# Fitting an antibody to a charged site on a DUF2384 protein

This site on a DUF2384 domain-containing protein from Acidimicrobiales mixes acidic and basic side chains with exposed loop backbone and small nonpolar patches. Water solvates such a surface well, so a binder must offer suitable partners to the polar groups it covers.

Target sequence: MERPPADPSKLLASWDDWERGEITPGRVLADLKTGGLRDVLDHLAGPDGAATDDGVDAGALQARWMTWERGEAAPGQVVEDLQRGGLRGVVAHLAAAVEQA

Starting antibody Fv: VH: EVQLLESGGGLVQPGGSLRLSCAASGFTFSRYEMSWVRQAPGKGLEWVSSISGRRGRTYYADSVKGRFTISRDNSKNTLYLQMNSLRAEDTAVYYCAREPNYKLKSDESGPVWGQGTTVTVSS VL: QAVLTQPASLSASPGASASLTCTLRSGFSLGFHDIYWYQQKPGSPPQYLLRYMSDSSKQQGSGVPSRFSGSKDASANAGILLISGLQSEDEADYYCMIEDGYDEVFGGGTKLTVL

Here is the predicted structure of the unmutated complex.
């Protein structure tokens, strides 16, 4: 059973700040880390991750995220990769699901 | 032309309070993250606090958490720093800085600094 | 936790080059940080010079002469600001900065004297 992050709406708000250019890449990634994005990506990429749709490759998102957490990629490169990989859609879907509950 | 003008500095006793302001012009203020950076006399630069554009998400250095509050009024193009429980080590020139927004034109997105306002905390 | 160390001072002659280093404490890798460089003249606020991540990811500040350039020395875990063709107006304090999580971390600064 999936355990969503503490508040997907806060993750989405921080991501949208970055997409508007109103915070730095490092800060949005730190907000996503504090908000539990790693646990979400680990679940979606794991054997129980059947909830992923829209063609999003959760394993690719997880791998890109992990390069940043290990200090192996620049924040600017990582945020662009996560955007291209469809991270916003994943977080928005989770935020909508939580609000419906 | 981008301009940042700080005000509100002065002499205050330890434990006192001050509110700094930074008047911004020449750019769409709400689209930019803003920061306060300070410089103690004869010392280097130290980041104090930042605030995101429209949503106003705040960030603080550990040395000021719980004592300082950054805020902004996007309708007045003004950034603020409320400083409470001031200590001698808070003595510095305080600079307002506009952080770059790389989602806008790249030629306009470098960091921009104000002239600074001086805070002196002394008995 | 990140700490940037800069030499306190450096001297060089007009027309020569100066190489200003900015070393990140061991346990952190500078190779994946954007390094920002600022110039500060006496009595003035800092001014942005340039940002360097790699040769394919860098930015020169508006109006900053091309004789200012950035690089990295991976073996030293250090960023480098190179100033070639030194002029008397280059005499200033120079600061490096990186983001570390929520924080902006500055080096202690280098006073460059042009003799």
């Amino acid at each position: 059973m999936e355990r969503p992050p503490a508040d997907p709406s806060k993750l989405l708000a921080s991501w949208d700040d970055w997409e508007r250019g109103e915070i730095t890449p490092g800060r949005v990634l730190a907000d996503l880390k504090t908000g539990g994005l790693r646990d979400v990506l680990d679940h979606l990429a794991g054997p129980d991750g059947a909830a992923t749709d829209d063609g999003v490759d959760a394993g690719a998102l997880q791998a890109r995220w992990m390069t940043w957490e290990r200090g192996e990629a620049a924040p600017g490169q990582v945020v662009e990769d996560l955007q291209r990989g469809g991270l916003r859609g994943v977080v928005a879907h989770l935020a909508a699901a939580v609000e419906q509950a | 032309e981008v301009q940042l003008l700080e005000s509100g500095g002065g002499l205050v006793q330890p434990g006192g309070s001050l509110r700094l302001s930074c008047a911004a012009s020449g750019f769409t203020f709400s689209r930019y993250e803003m920061s306060w950076v300070r410089q103690a006399p004869g010392k280097g630069l130290e980041w104090v606090s930042s605030i995101s554009g429209r949503r106003g998400r705040t960030y603080y250095a550990d040395s000021v958490k719980g004592r300082f509050t950054i805020s902004r009024d996007n309708s007045k193009n003004t950034l603020y720093l409320q400083m409470n429980s001031l200590r001698a080590e808070d003595t510095a020139v305080y600079y307002c800085a506009r952080e770059p927004n790389y989602k806008l034109k790249s030629d306009e997105s470098g960091p921009v600094w104000g002239q600074g306002t001086t805070v002196t905390v002394s008995s | 936790q990140a700490v940037l160390t800069q030499p306190a001072s450096l001297s060089a002659s007009p027309g020569a080059s100066a190489s200003l280093t900015c070393t990140l404490r061991s346990g952190f890798s500078l190779g994946f940080h954007d390094i920002y460089w600022y110039q500060q003249k006496p009595g003035s606020p800092p001014q942005y010079l340039l940002r360097y991540m790699s040769d394919s990811s860098k930015q020169q500040g508006s109006g900053v002469p091309s004789r200012f350039s950035g690089s990295k020395d991976a073996s030293a875990n250090a960023g480098i600001l190179l100033i070639s063709g030194l002029q008397s107006e280059d005499e200033a304090d120079y600061y490096c900065m990186i983001e570390d999580g929520y924080d902006e971390v500055f080096g202690g600064g280098t006073k460059l004297t042009v003799l």

All structures and effects here are computed predictions, and real binding may differ. HC and LC mark the antibody's heavy and light chains, and residues with no chain assigned belong to the target. Numbering is sequential along each chain and follows no antibody scheme. Each mutant is built on and compared with the baseline, the best design so far.

## Around the target's Arg27 and Asp31

The first mutant pairs HC Tyr59 to Lys, in CDR-H2, with LC Tyr102 to Trp, in CDR-L3. Both tyrosines hydrogen-bond to target Asp31. The HC ring also rests against Arg27, while the LC residue bonds to Arg27, Ala30 and Thr34.

Predicted binding goes down for this pair. The lysine finds no lasting partner, and the tryptophan keeps the Arg27 and Asp31 bonds but trades Ala30 and Thr34 for Ile23. A thinner polar network may be responsible.

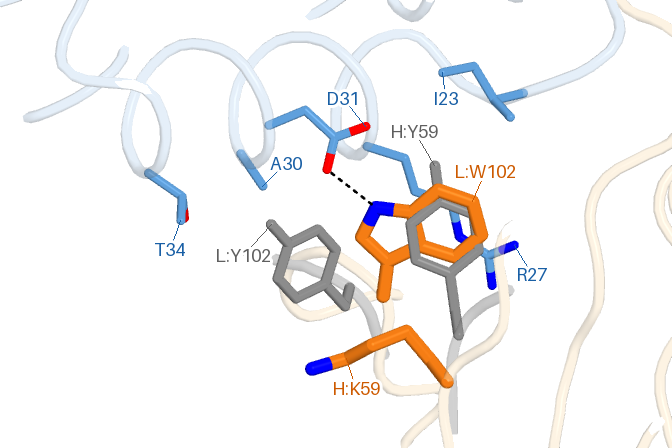
LC Tyr102 to Trp and HC Tyr59 to Lys near target Arg27 and Asp31, with old side chains gray, new ones orange and target residues blue. Here and below, any dashes link polar atoms that lie close in one sampled model; the text counts only contacts that most of the models share.

Next, HC Glu33 to Leu in CDR-H1 accompanies LC Phe32 to Ile in CDR-L1. The glutamate touches Ile23 and forms a salt bridge with Arg27, and the phenylalanine covers the target loop from Gly71 to Ala73.

This variant is thought to be less able to bind. The isoleucine still reaches that loop, but the leucine keeps only Ile23. Losing a counter-charge to Arg27 is a plausible cost, though neither replacement is tested alone.

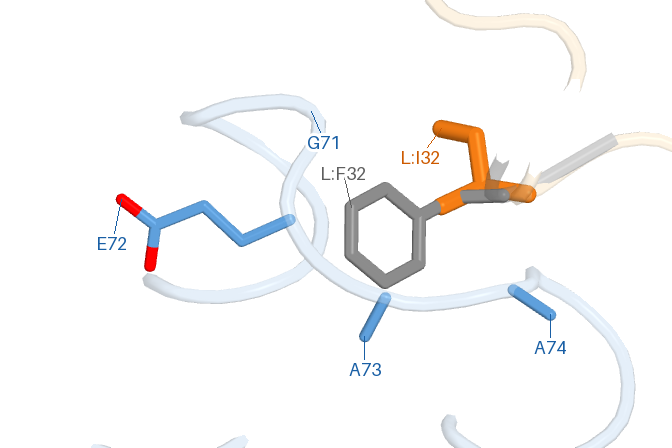
LC Phe32 to Ile beside target Gly71 through Ala74.

HC Tyr59 to Leu with LC Phe32 to Met removes the rings that meet Arg27 and the Gly71 loop, respectively.

In silico, this should lower affinity sharply. No reliable bound arrangement emerges, so there are no new contacts to explain the drop.

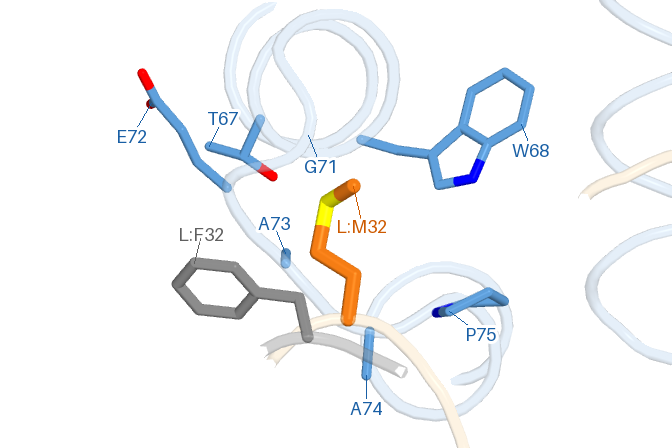
LC Phe32 to Met, overlaid on the baseline pose, near target Trp68 and Gly71 through Pro75.

HC Gly53 to His, in CDR-H2, comes with LC Glu104 to Tyr, in CDR-L3. The glycine shares a backbone hydrogen bond with Glu22, and the glutamate pairs with Arg27.

Modelled binding goes down. The histidine bonds to the Gly21 backbone instead, the tyrosine lies against Arg27 without balancing its charge, and HC Arg31 loses its hold on Arg20 and Glu22. The added packing apparently fails to repay the lost salt bridges.

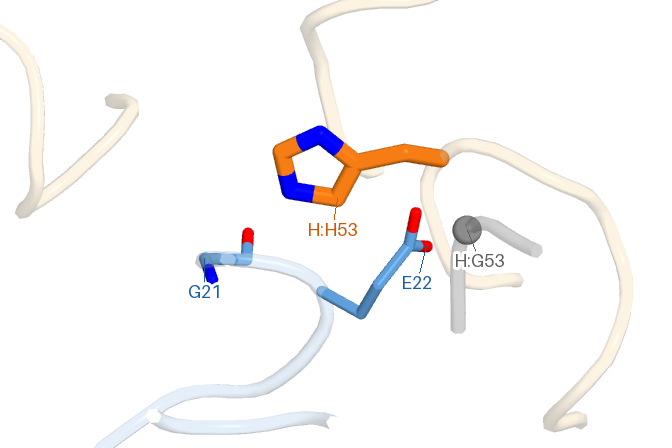
HC Gly53 to His beside target Gly21 and Glu22.

HC Tyr59 to Trp, alone, enlarges the ring against Arg27 and removes the hydroxyl available to Asp31.

The tryptophan is expected to leave the antibody less able to bind. It contacts Ile23 and Arg27, but the Asp31 bond disappears, as does the backbone bond from HC Gly53. An aromatic face alone seems insufficient here.

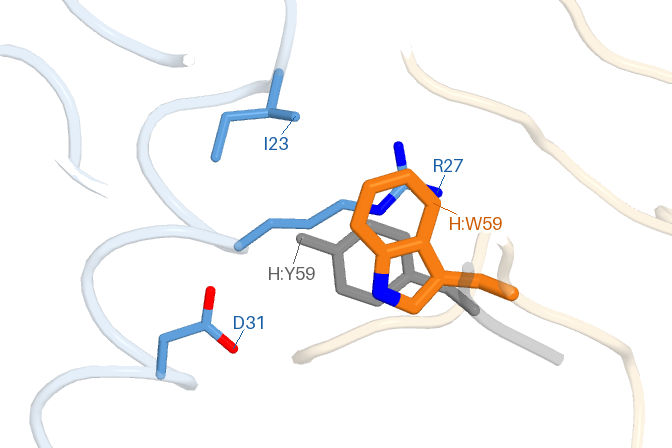
HC Tyr59 to Trp among target Ile23, Arg27 and Asp31.

HC Ser50 to Gln lengthens a small CDR-H2 side chain that hydrogen-bonds to Arg27.

In silico, the replacement should lower affinity. Glutamine keeps the bond and leans on the arginine, but HC Glu33 no longer packs there. The extra length may disturb neighbors that already fit.

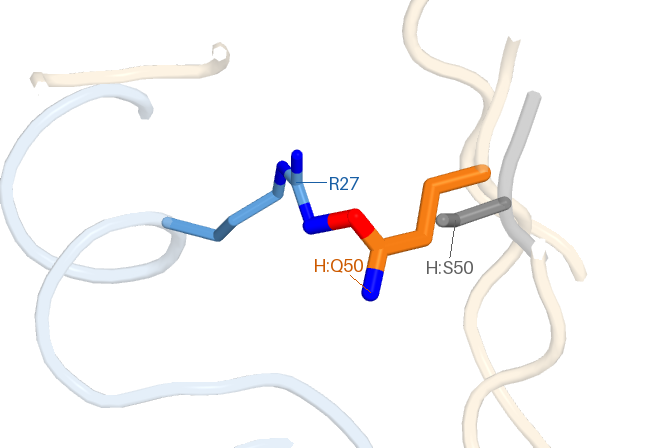
HC Ser50 to Gln next to target Arg27.

## The salt bridges of CDR-H1 and its neighbors

HC Arg31 to Leu and LC Glu104 to Leu exchange charges for hydrocarbon. The CDR-H1 arginine bonds to the Arg20 backbone and pairs with Glu22, while the glutamate pairs with Arg27.

Predicted binding falls steeply. Both leucines only graze the target, probably because they offer nothing to its charged groups. Their separate shares of the loss are unknown.

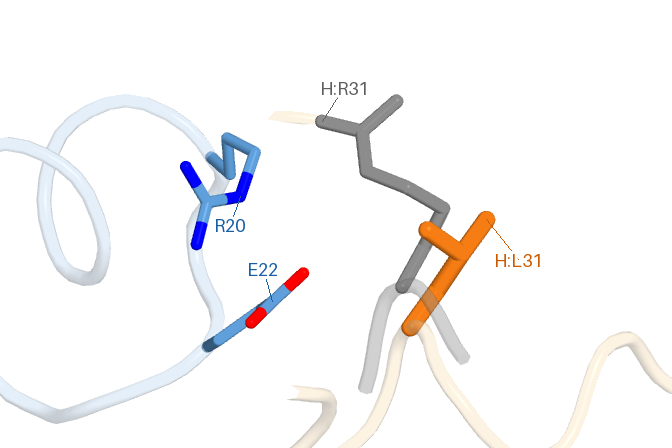
HC Arg31 to Leu near target Arg20 and Glu22.

HC Glu33 to Asp shortens an acidic partner of Arg27. Alongside it, HC Arg55 to Gln neutralizes a CDR-H2 residue that lies on Ala13 and pairs with Asp17.

This variant is thought to be far less able to bind, and its placement on the target is uncertain. Salt bridges need both reach and charge, so either replacement could contribute.

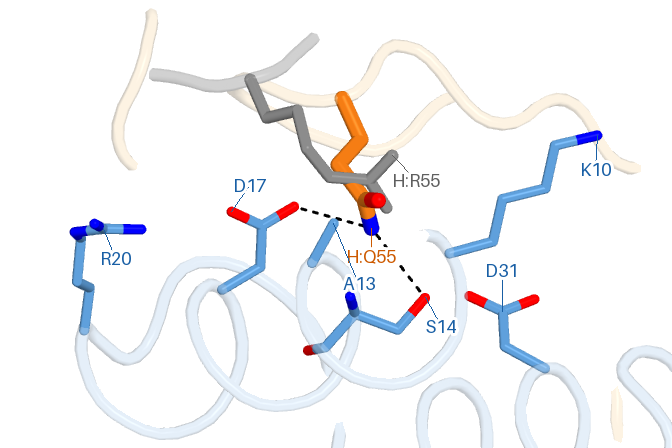
HC Arg55 to Gln near target Ala13, Ser14, Asp17 and Arg20.

## Packing surfaces across the interface

HC Lys103 to Tyr alters CDR-H3, where the lysine stretches along Trp18 through Gly21 and forms a salt bridge with Glu80.

In silico, affinity should drop greatly. The model gives no dependable complex, so a poor fit of the broad, neutral ring is only a conjecture.

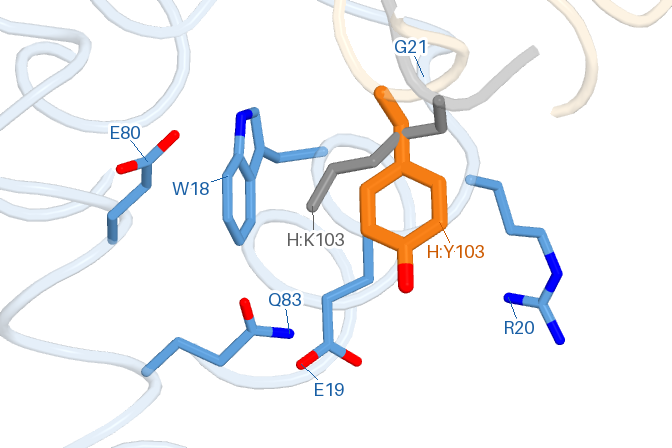
HC Lys103 to Tyr near target Trp18 through Gly21 and Glu80.

HC Tyr59 to Leu now appears alone, replacing the side chain that spans Arg27 and Asp31.

Computed binding goes down. Leucine still touches Arg27 but cannot bond to Asp31, and HC Ser50 loses its Arg27 bond. Lysine, tryptophan and leucine all forfeit the Asp31 bond, which suggests that the hydroxyl matters. The earlier pairing with LC Phe32 to Met fares worse still, implying that the methionine adds a cost in that setting.

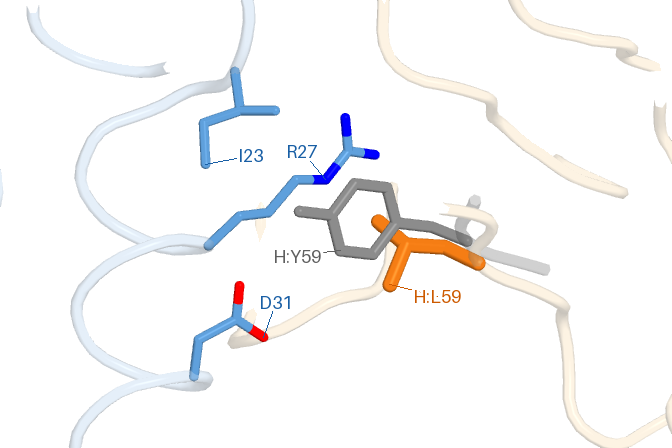
HC Tyr59 to Leu among target Ile23, Arg27 and Asp31.

HC Lys103 to Thr puts a short, branched residue where lysine follows Trp18 through Gly21 and reaches Glu80.

Threonine is expected to leave the antibody much less able to bind. It scarcely reaches that stretch and makes no salt bridge. Together with the tyrosine result, this points to a need for a long, flexible chain, a positive charge, or both.

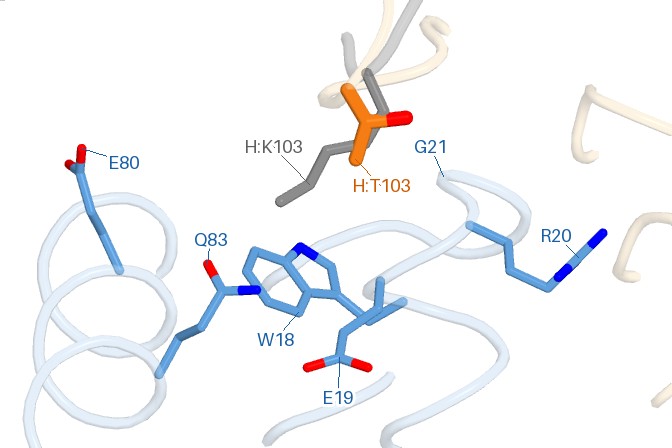
HC Lys103 to Thr near target Trp18 through Gly21, Glu80 and Gln83.

HC Gly53 to His returns with LC Phe32 to Trp, adding bulk at the Glu22 backbone contact and over the Gly71 loop.

In silico, the pair should lower affinity severely. Crowding is possible, but without a trustworthy pose the cause cannot be assigned to either position.

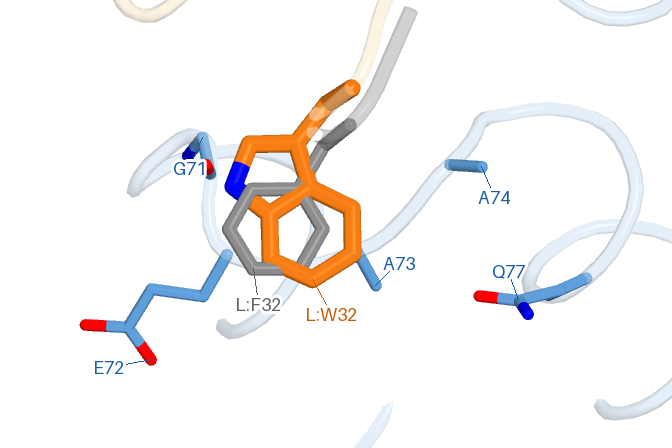
LC Phe32 to Trp near target Gly71 through Ala74 and Gln77.

## CDR-L3 and the heavy-chain polar contacts

LC Asp103 to Met replaces a CDR-L3 acid that only brushes Arg27.

Predicted binding goes up, and this mutant succeeds the starting design as the baseline. Methionine makes no persistent target contact, so direct interactions do not explain the gain. Removing a charge beside LC Glu104 might change how the loop settles.

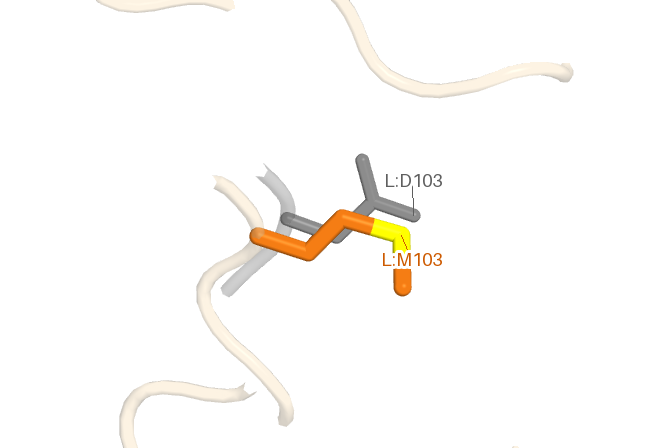
LC Asp103 to Met, with no target residue near enough to draw.

On that baseline, HC Arg57 to Gly removes a CDR-H2 side chain that pairs with Asp31.

The glycine variant is thought to be less able to bind. The position loses touch with the target, and a new bond from HC Ser52 to Asp17 apparently does not make up for the salt bridge.

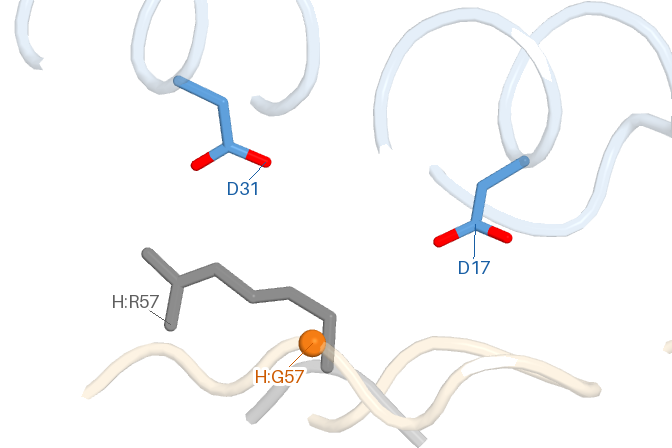
HC Arg57 to Gly near target Asp17 and Asp31.

HC Ser50 to Tyr keeps a hydroxyl at this Arg27 contact but mounts it on a large ring.

In silico, affinity should fall a long way, and no convincing pose is found. Since glutamine also fares worse than serine, space here is probably limited.

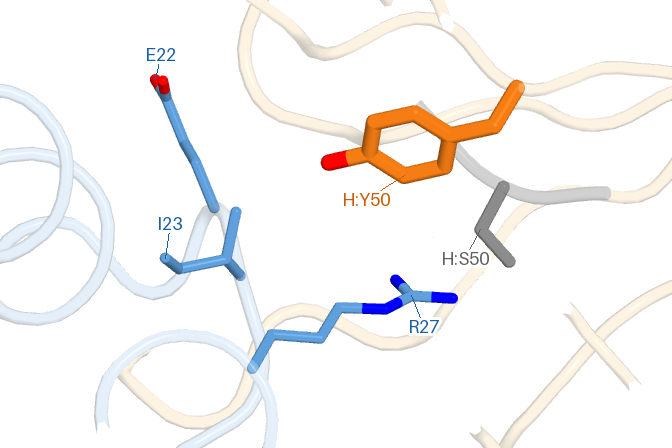
HC Ser50 to Tyr near target Glu22, Ile23 and Arg27.

HC Asn101 to Asp turns a CDR-H3 amide into an acid of similar shape. The asparagine hydrogen-bonds to the backbone of Arg20 and Gly21.

Modelled binding drops heavily, leaving the complex poorly defined. A likely reason is that aspartate's side chain cannot donate hydrogen bonds to backbone carbonyls.

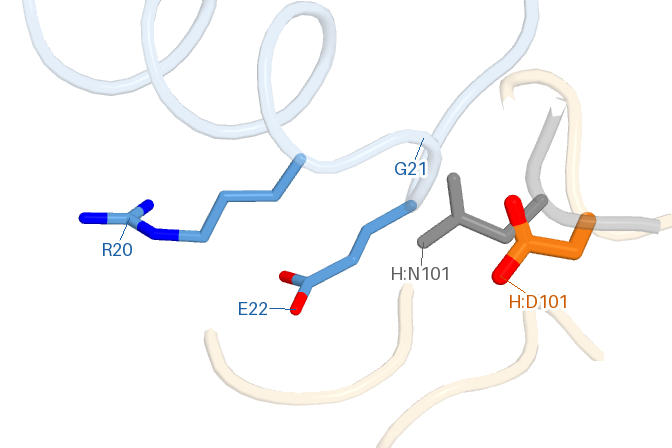
HC Asn101 to Asp beside target Arg20, Gly21 and Glu22.

HC Ser30 to Leu, in CDR-H1, accompanies LC Tyr102 to Ile. The serine only skims Glu22. In the current baseline, the tyrosine rests on Ala30 and bonds through its own backbone to Arg27.

This variant is expected to be better able to bind, and both replacements are kept. Isoleucine preserves the backbone bond and packs against Arg27, while the leucine stays peripheral. HC Ser52 gains contact with Ile23 and HC Arg54 with Arg20, though HC Glu33 leaves Ile23 and LC Glu99 loses its Thr24 hydrogen bond. Better packing may account for the gain, but neither replacement can be credited alone.

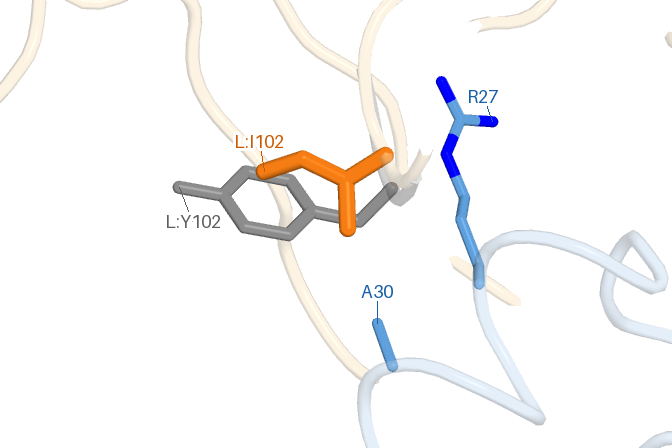
LC Tyr102 to Ile beside target Arg27 and Ala30.

## The whole interface

The best design carries HC Ser30 to Leu, LC Tyr102 to Ile and LC Asp103 to Met. It is predicted to bind far better than the start, with a confidently modelled interface.

Final sequence: VH: EVQLLESGGGLVQPGGSLRLSCAASGFTFLRYEMSWVRQAPGKGLEWVSSISGRRGRTYYADSVKGRFTISRDNSKNTLYLQMNSLRAEDTAVYYCAREPNYKLKSDESGPVWGQGTTVTVSS VL: QAVLTQPASLSASPGASASLTCTLRSGFSLGFHDIYWYQQKPGSPPQYLLRYMSDSSKQQGSGVPSRFSGSKDASANAGILLISGLQSEDEADYYCMIEDGIMEVFGGGTKLTVL

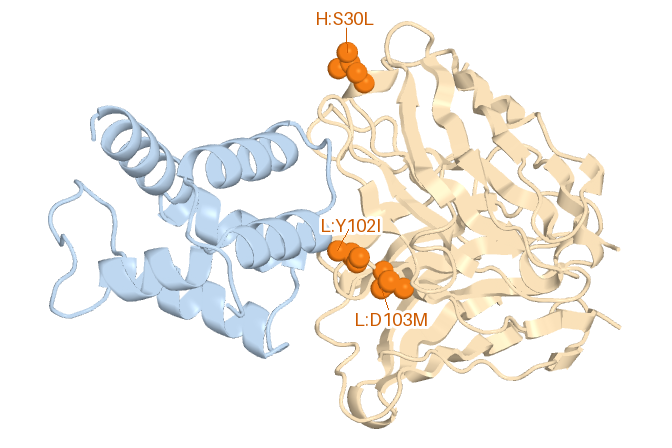
The final complex, with the target pale blue, the antibody pale orange and the replaced side chains as orange spheres.

The predictions favor surrounding target Arg27 with the acids HC Glu33 and LC Glu104, a small HC Ser50, and HC Tyr59, which also bonds to Asp31. They favor arginines opposite the target's acids: HC Arg31 and HC Arg54 at Glu22, HC Arg55 at Asp17, and HC Arg57 at Asp31. The stretch from Trp18 to Glu22 appears to suit a compact HC Gly53, a donor at HC Asn101 and a long HC Lys103, whose packing persists in the final model without the Glu80 bridge. LC Phe32 covers the Gly71 loop, although it is only ever replaced in pairs.

The predictions disfavor removing these charge partners, enlarging the small residues or making the backbone-binding amide acidic. The computed gains come with nonpolar side chains at positions that hardly contact the target, or whose hydrogen bond runs through the backbone and survives the replacement.